Interviewer: The target is an N-acetylmuramoyl-L-alanine amidase from the Patescibacteria group, possibly just one domain of it, and the starting design is a 63-residue minibinder.

Target: MSDGFQRSSGRSINAIIIHSSYDALGNDPFDVDGLVKEYESYGVSAHYLVDRGGTIYRLVEDKNIAYHAGVSSLPDGRTNVNELSIGIELMNTKDGNFTEKQYEALNELISHIKGKYKIKYVLGHNQIASGRKDDPWNFDWKKID

Starting design: DNNYIEILGYEVVKEGDKYYLYVDFKVNILGVVRYIRPFTEVDLDDIPKTIEKMKFVAELLQL

Here is the predicted structure of the unmutated complex.
């Protein structure tokens, strides 16, 4: 991505935040390029995007700050969640279900990130921005470790 | 404590044979104000509809 993130030389990564979104401007909600363009034009981002088939795209390097969490807080009260976290977007619609391939990819990705950083929290966007955000839509928490 | 998005204005820019719609939004999330200027390719006949669609996307991504 060329915009919608902040360069950083180092930061503490203590949380993984799980999101859902889709390309709402285009004709195909699951168009990866369309969704990435949408993120860029709206000034938002995530570190990773997982498409319907479970393909993982790295959009922002782990060391850099992605603009994904918005106004939010972690359970321990810290409020600079973008600086403290890795954002993972899974493509879905509001009434859809995540695919088995998406859960498999997400589990692999979470395991990889936990191997690199001291992760204290794995949370949905709705859990750090309670009352404001409702994603990841229809996410089955029993399917991740 | 107010979560809202306000349309401040728009601009259509011709680039080659294509038109691009830029919309200025004010985003207020729990009293924190930000300004964004997203854009998308547009047909001239669809400007009002596309502005509404872009506001929906702003709500989806920002609120």
């Amino acid at each position: 991505m060329s915009d919608g993130f902040q360069r950083s030389s180092g930061r503490s990564i203590n949380a993984i935040i799980i999101h859902s979104s889709y390309d709402a401007l285009g004709n195909d909600p699951f168009d990866v390029d369309g969704l990435v363009k949408e993120y860029e034009s709206y000034g938002v981002s995530a570190h990773y995007l997982v498409d319907r088939g479970g393909t993982i795209y790295r959009l922002v390097e782990d060391k850099n700050i992605a603009y994904h969490a918005g106004v939010s807080s972690l359970p321990d009260g810290r409020t600079n969640v973008n600086e403290l976290s890795i954002g993972i977007e899974l493509m879905n619609t509001k009434d859809g279900n995540f695919t088995e391939k998406q859960y498999e990819a997400l589990n692999e990705l979470i395991s990889h990130i936990k191997g690199k950083y001291k992760i204290k929290y794995v949370l949905g966007h709705n859990q750090i921005a309670s009352g404001r955000k409702d994603d990841p839509w229809n996410f089955d928490w029993k399917k991740i470790d | 404590d107010n979560n809202y998005i306000e349309i401040l204005g728009y601009e259509v820019v011709k680039e080659g044979d294509k038109y691009y719609l830029y919309v200025d939004f004010k985003v207020n999330i729990l009293g924190v104000v930000r300004y964004i200027r997203p854009f998308t390719e547009v047909d001239l006949d669809d400007i009002p509809k596309t502005i509404e669609k872009m506001k929906f996307v702003a709500e989806l991504l920002q609120l």

How does the binder sit?

Designer: Its helix runs past the target's Ala24, Leu25 and Tyr42, and its C-terminal end reaches the target's Tyr22, Arg132, Lys133 and Trp137. Binder residues 29, 30 and 32 gather around the target's Val71, while 38 and 39 meet its Ser41. All structures and effects here are computed, not measured, with each outcome coming from a comparison of predicted interfaces.

Interviewer: What does Met54Phe do, in the binder's helix?

Designer: It underperforms the starting design in silico by a wide margin. The phenylalanine keeps the backbone hydrogen bond to the target's Tyr42 and adds contact with its Leu25. However, binder Lys53 loses its hold on Leu25, and binder Phe39 loses its hydrogen bond to the target's Ser41. The rigid ring may crowd its neighbours where flexible methionine fits.

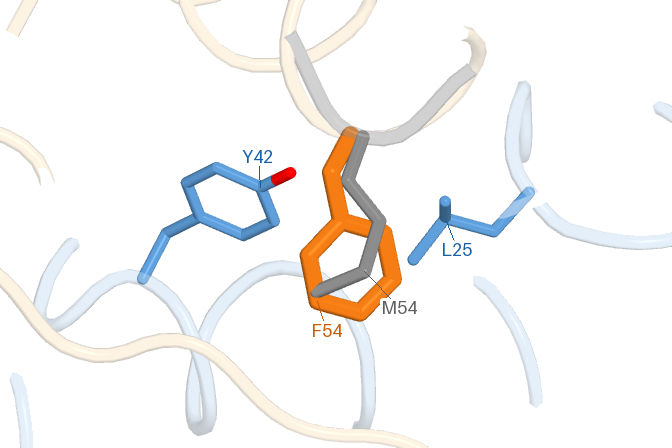
Met54Phe beside the target's Leu25 and Tyr42, with the old side chain gray, the new one orange and target residues blue. The close-ups each come from a single predicted structure, whose polar contacts are dashed; the text follows the consensus of the predictions, so the two can differ.

Interviewer: And Ala58Ser, one helical turn along?

Designer: Predicted affinity is lower. Both residues lie against the target's Tyr42, so the contacts don't explain it. Possibly a hydroxyl is poorly satisfied there, or serine supports the helix less well than alanine.

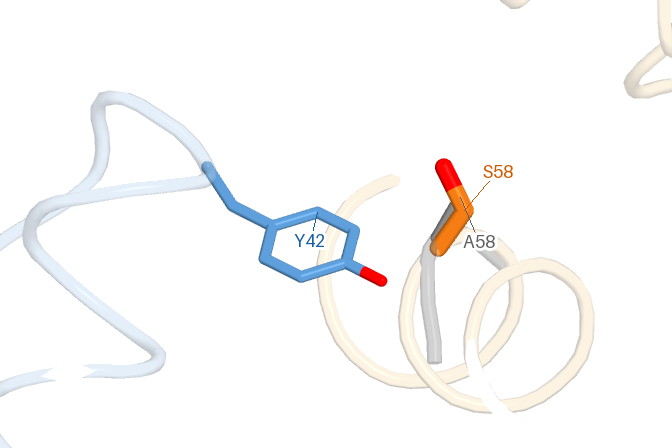
Ala58Ser next to the target's Tyr42.

Interviewer: What about Leu30Gly, in a binder loop?

Designer: The score is essentially unchanged. Leucine touches the target's Val71 and glycine makes no lasting contact, which suggests this leucine contributes little. The starting design remains the running best.

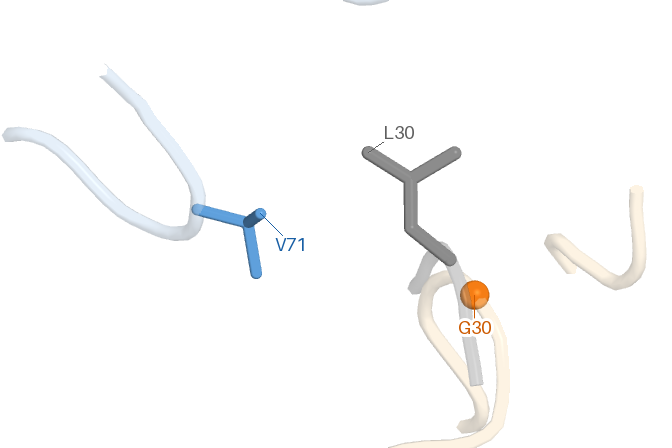
Leu30Gly near the target's Val71.

Interviewer: How does Leu60Ile fare, late in the helix?

Designer: Predicted binding holds level. Like leucine, isoleucine rests against the target's Tyr22 and Trp137 and keeps the backbone hydrogen bond to its Lys133. Elsewhere, binder Leu61 gains the target's Val44 and binder Lys53 lets go of its Leu25. Either isomer seems able to span the two aromatic rings.

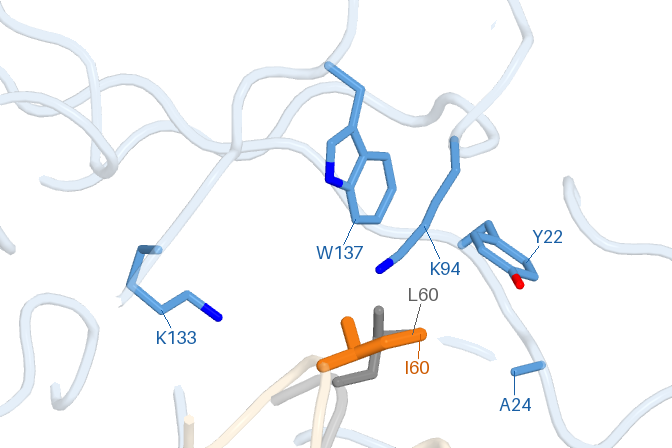
Leu60Ile among the target's Tyr22, Lys133 and Trp137.

Interviewer: And Ile29Val, on the binder's second strand?

Designer: This mutant outperforms the starting design in silico and becomes the running best. The contacts don't show why: valine meets the target's Val71 and Arg132 just as isoleucine does, and binder Gln62 even loses a backbone hydrogen bond to Arg132. The shorter side chain may simply settle more easily while still suiting a strand.

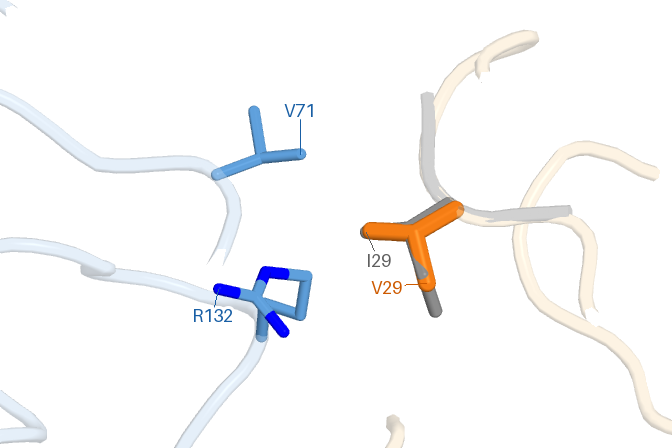
Ile29Val with the target's Val71 and Arg132.

Interviewer: With Val29 in place, what does Phe39Ile do?

Designer: The modelled interaction is about as strong as before. This strand position keeps its backbone hydrogen bond to the target's Ser41 but loses the ring's contact with it. Binder Val32 and Leu61 pick up the target's Val71 and Glu38, respectively. The ring appears dispensable.

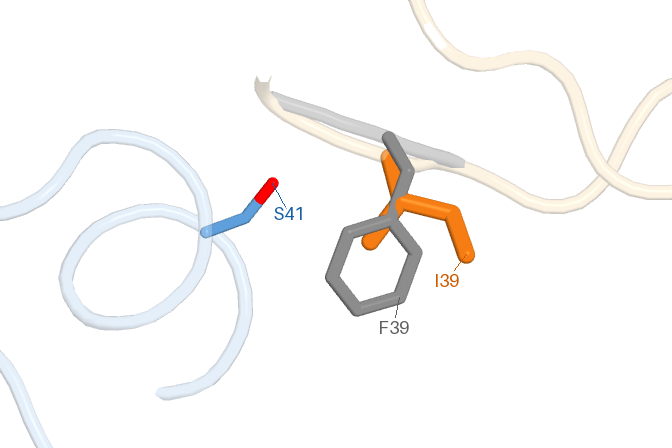
Phe39Ile beside the target's Ser41.

Interviewer: What happens with Val57Ala, in the helix?

Designer: Predicted affinity hardly moves. Valine touches the target's Ala24, Leu25, Glu38 and Tyr42, whereas alanine retains only Leu25 and Tyr42. Binder Leu61 takes up contact with Glu38, which may offset the loss.

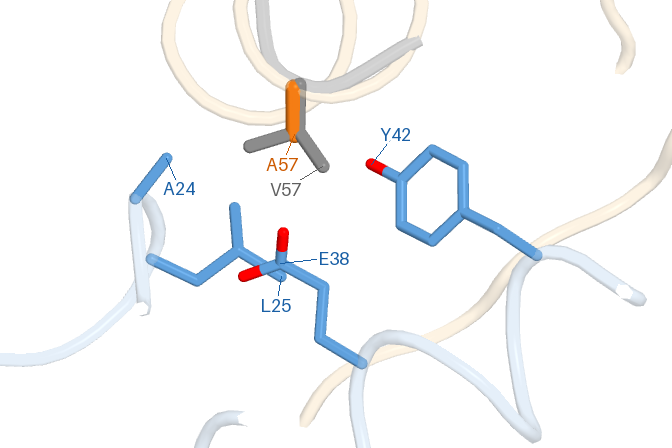
Val57Ala amid the target's Ala24, Leu25, Glu38 and Tyr42.

Interviewer: And Leu60Val?

Designer: It is predicted to impair binding. Valine keeps the target's Trp137 and the backbone bond to its Lys133 but no longer reaches its Tyr22, and binder Val57 slips off the target's Ala24. Since isoleucine is tolerated, branching near the backbone is an unlikely cause. Valine is probably too short to bridge both rings.

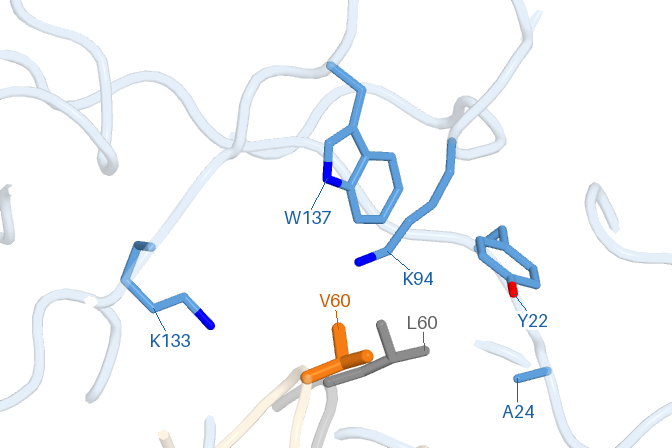
Leu60Val with the target's Tyr22, Ala24, Lys133 and Trp137.

Interviewer: What does Ala58Ser do on the Val29 background?

Designer: It is inferior to the running best by the score. Alanine sits against the target's Tyr42, while serine now only grazes it. Both results with serine point to a preference for a small nonpolar residue beside that ring.

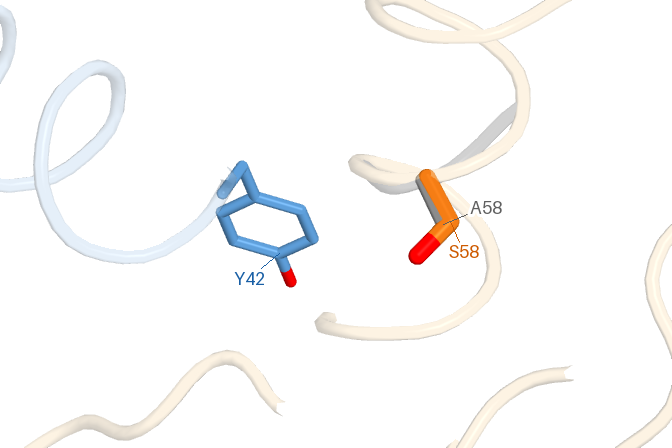
Ala58Ser alongside the target's Tyr42.

Interviewer: How about Phe56Tyr, also in the helix?

Designer: There is no real change in predicted affinity. The ring stays against the target's Ala24, and the added hydroxyl makes room for a hydrogen bond to its Tyr22. Such a bond may only replace one made with water, leaving little net gain.

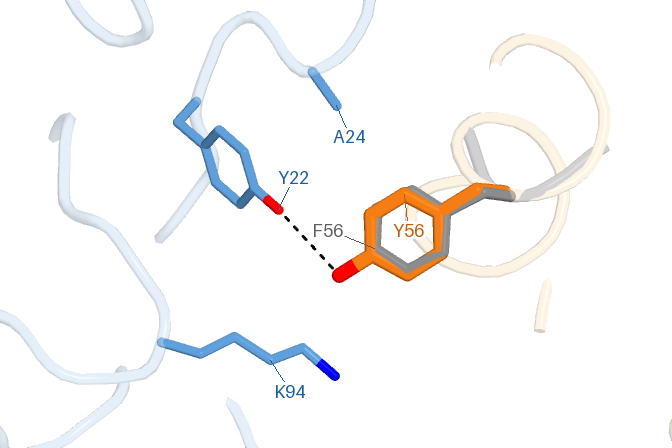
Phe56Tyr near the target's Tyr22, Ala24 and Lys94.

Interviewer: And Arg37Pro, in a binder loop?

Designer: The modelled interaction gets weaker. Both residues merely brush the target's Ser41, so the contacts offer no explanation. A proline directly before binder Pro38 might restrict the loop to a less suitable shape.

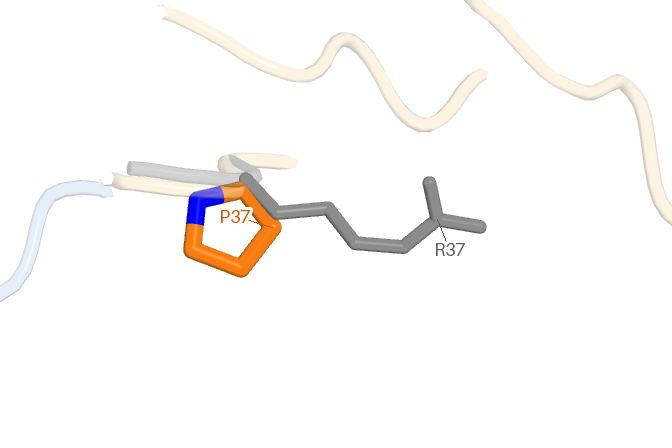
Arg37Pro in the binder, with no target residue close enough to be drawn.

Interviewer: What about Arg34Lys, on the third strand?

Designer: It ties with the running best in silico. Neither side chain keeps up a contact with the target, and the positive charge is conserved, so little changes at the interface.

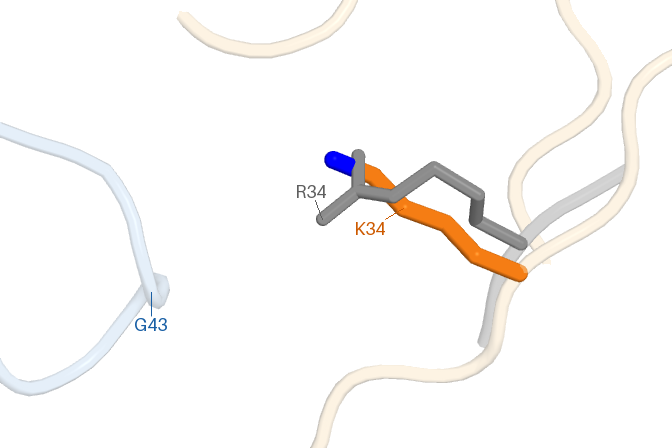
Arg34Lys with the target's Gly43.

Interviewer: What does Leu61Phe do, near the end of the helix?

Designer: Predicted affinity is higher, and the substitution joins Val29 in the running best. Leucine touches the target's Tyr39, Tyr42 and Val44. Phenylalanine keeps those and extends to its Leu35 and Glu38, so the broader ring seems to fill this largely hydrophobic pocket more completely. Binder Thr40 and Met54 also gain the target's Leu25, while binder Val57 gives up Glu38.

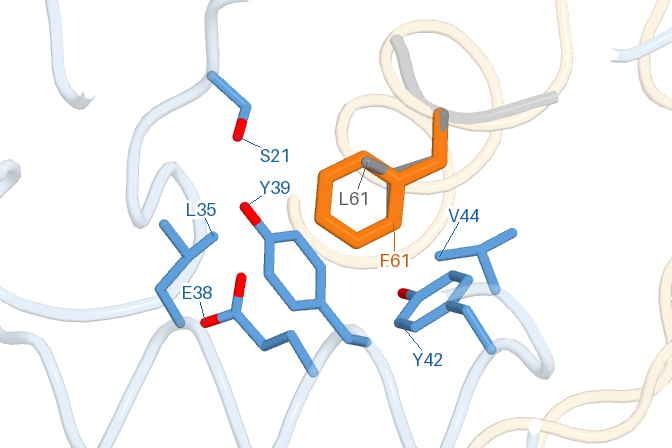
Leu61Phe among the target's Leu35, Glu38, Tyr39, Tyr42 and Val44.

Interviewer: From there, what about Leu30Glu?

Designer: It makes no appreciable difference to the score. Leucine's contact with the target's Val71 gives way to faint contact with Val71 and Arg132. Glutamate could in principle pair with that arginine, but no salt bridge appears. As with glycine, the position seems undemanding.

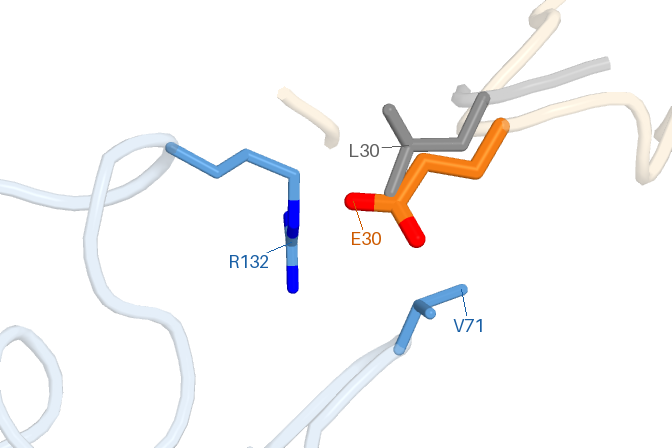
Leu30Glu near the target's Val71 and Arg132.

Interviewer: And Phe39Met?

Designer: Predicted binding stays about where it is. Methionine behaves like isoleucine, giving up the ring's contact with the target's Ser41 while preserving the backbone hydrogen bond, which needs no particular side chain.

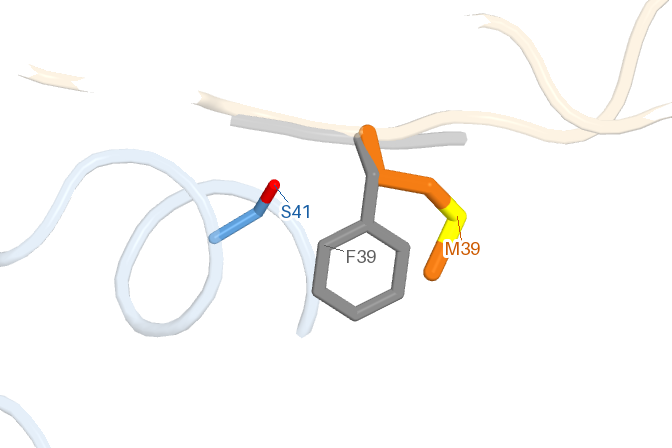
Phe39Met next to the target's Ser41.

Interviewer: How does Pro38Ala fare, in the loop just before it?

Designer: It underperforms the running best in silico. Proline lies against the target's Ser41 and Tyr42, but alanine holds only Tyr42, and added contact between binder Met54 and that tyrosine doesn't compensate. Proline probably supplies both a fitting surface and a stiffer loop.

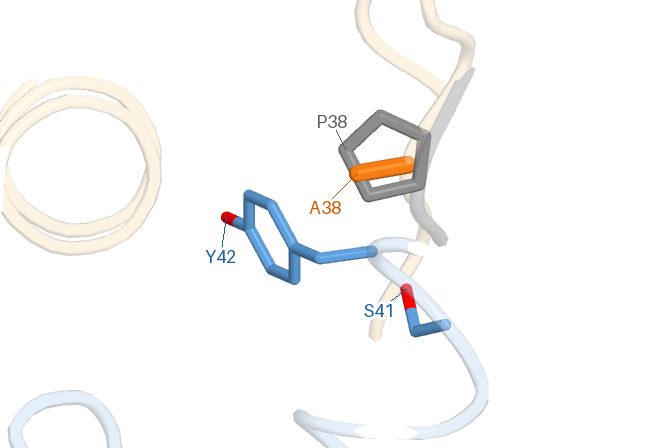
Pro38Ala beside the target's Ser41 and Tyr42.

Interviewer: What about Gln62Phe, at the tip of the helix?

Designer: That is predicted to improve binding, so it is carried forward with Val29 and Phe61. Glutamine hydrogen-bonds to the backbone of the target's Tyr42. Phenylalanine instead lies against Tyr42 and the target's Val44, and makes a backbone hydrogen bond to its Arg132, while binder Leu63 loses one. Binder Val32 also regains the target's Val71. Covering this nonpolar surface appears to be worth more than the glutamine's polar bond.

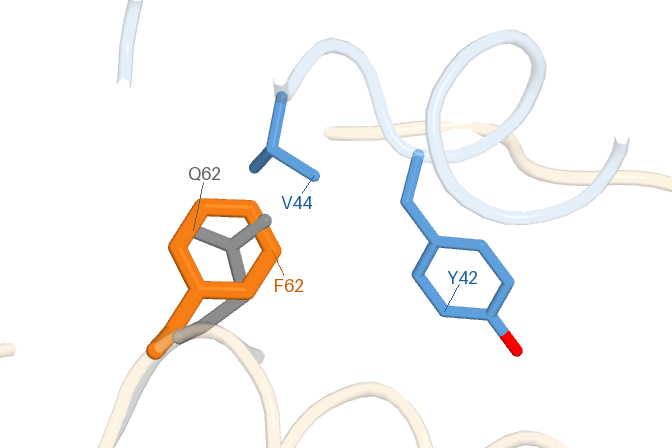
Gln62Phe with the target's Tyr42 and Val44.

Interviewer: And Phe39Val on that background?

Designer: The modelled interaction is neither stronger nor weaker to any real degree. Valine only skims the target's Ser41, without even the backbone hydrogen bond, while binder Arg34 gains a bond to the backbone of the target's Gly43. Either that compensates or the Ser41 bond matters little.

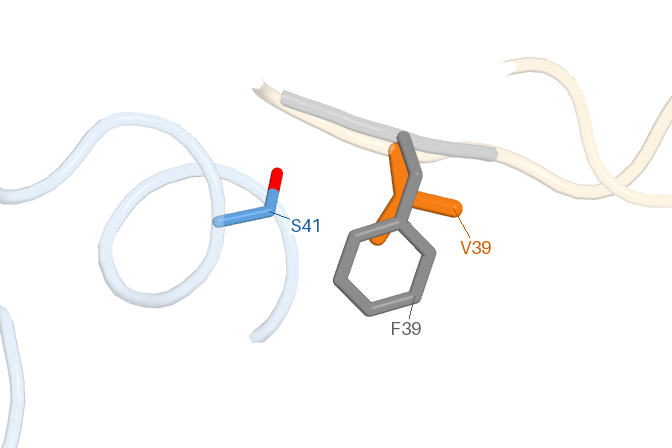
Phe39Val near the target's Ser41.

Interviewer: What does Pro38Ala do with Phe62 present?

Designer: It is far inferior to the running best by the score. Alanine again keeps the target's Tyr42 and loses its Ser41. This time binder Leu30, Ile36 and Met54 also part from the target's Val71, Tyr42 and Leu25, respectively. Binder Val57 regains the target's Glu38 and binder Leu63 its bond to Arg132, but the scattered losses suggest that proline helps position much of the binding face.

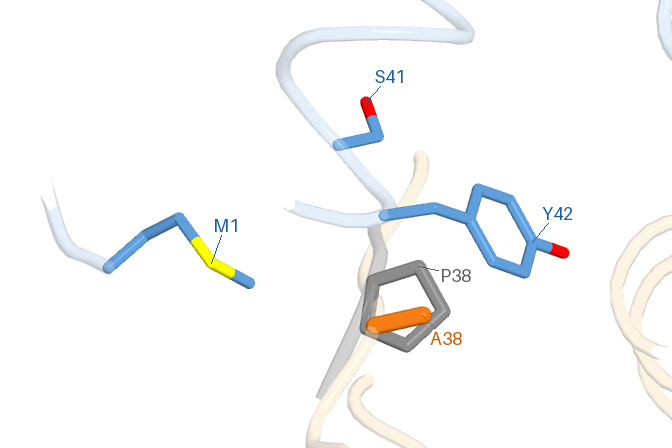
Pro38Ala with the target's Ser41 and Tyr42.

Interviewer: Which design comes out best overall?

Designer: The one carrying Ile29Val + Leu61Phe + Gln62Phe. It is far superior to the start by the score, and its interface is predicted with confidence.

Final design: DNNYIEILGYEVVKEGDKYYLYVDFKVNVLGVVRYIRPFTEVDLDDIPKTIEKMKFVAELFFL

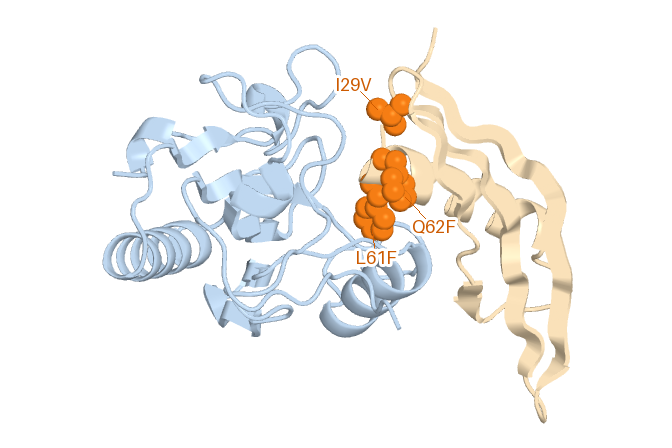
The final complex, with the target pale blue, the binder pale orange and the side chains that differ from the start as orange spheres.

Interviewer: So what does this target want from a binder?

Designer: The predictions favor nonpolar cover around the target's Tyr42. The binder's helix supplies most of it, with phenylalanine at 61 filling the pocket lined by the target's Leu35, Glu38, Tyr39, Tyr42 and Val44, phenylalanine at 62 alongside, and a small alanine at 58. Binder Pro38 meets the same tyrosine from a loop. Binder position 60 needs leucine or isoleucine, apparently to reach both the target's Tyr22 and Trp137, and at 29 valine is preferred to isoleucine against the target's Val71 and Arg132.

Binder positions 30 and 39 accept varied side chains, while 34, 56 and 57 tolerate the modest changes tried. The predictions argue against phenylalanine at 54, serine at 58, valine at 60, proline at 37 and alanine in place of Pro38. An extra contact or hydrogen bond is not enough by itself, and the modelled interface seems to gain most from side chains sized to fit the surface in front of them.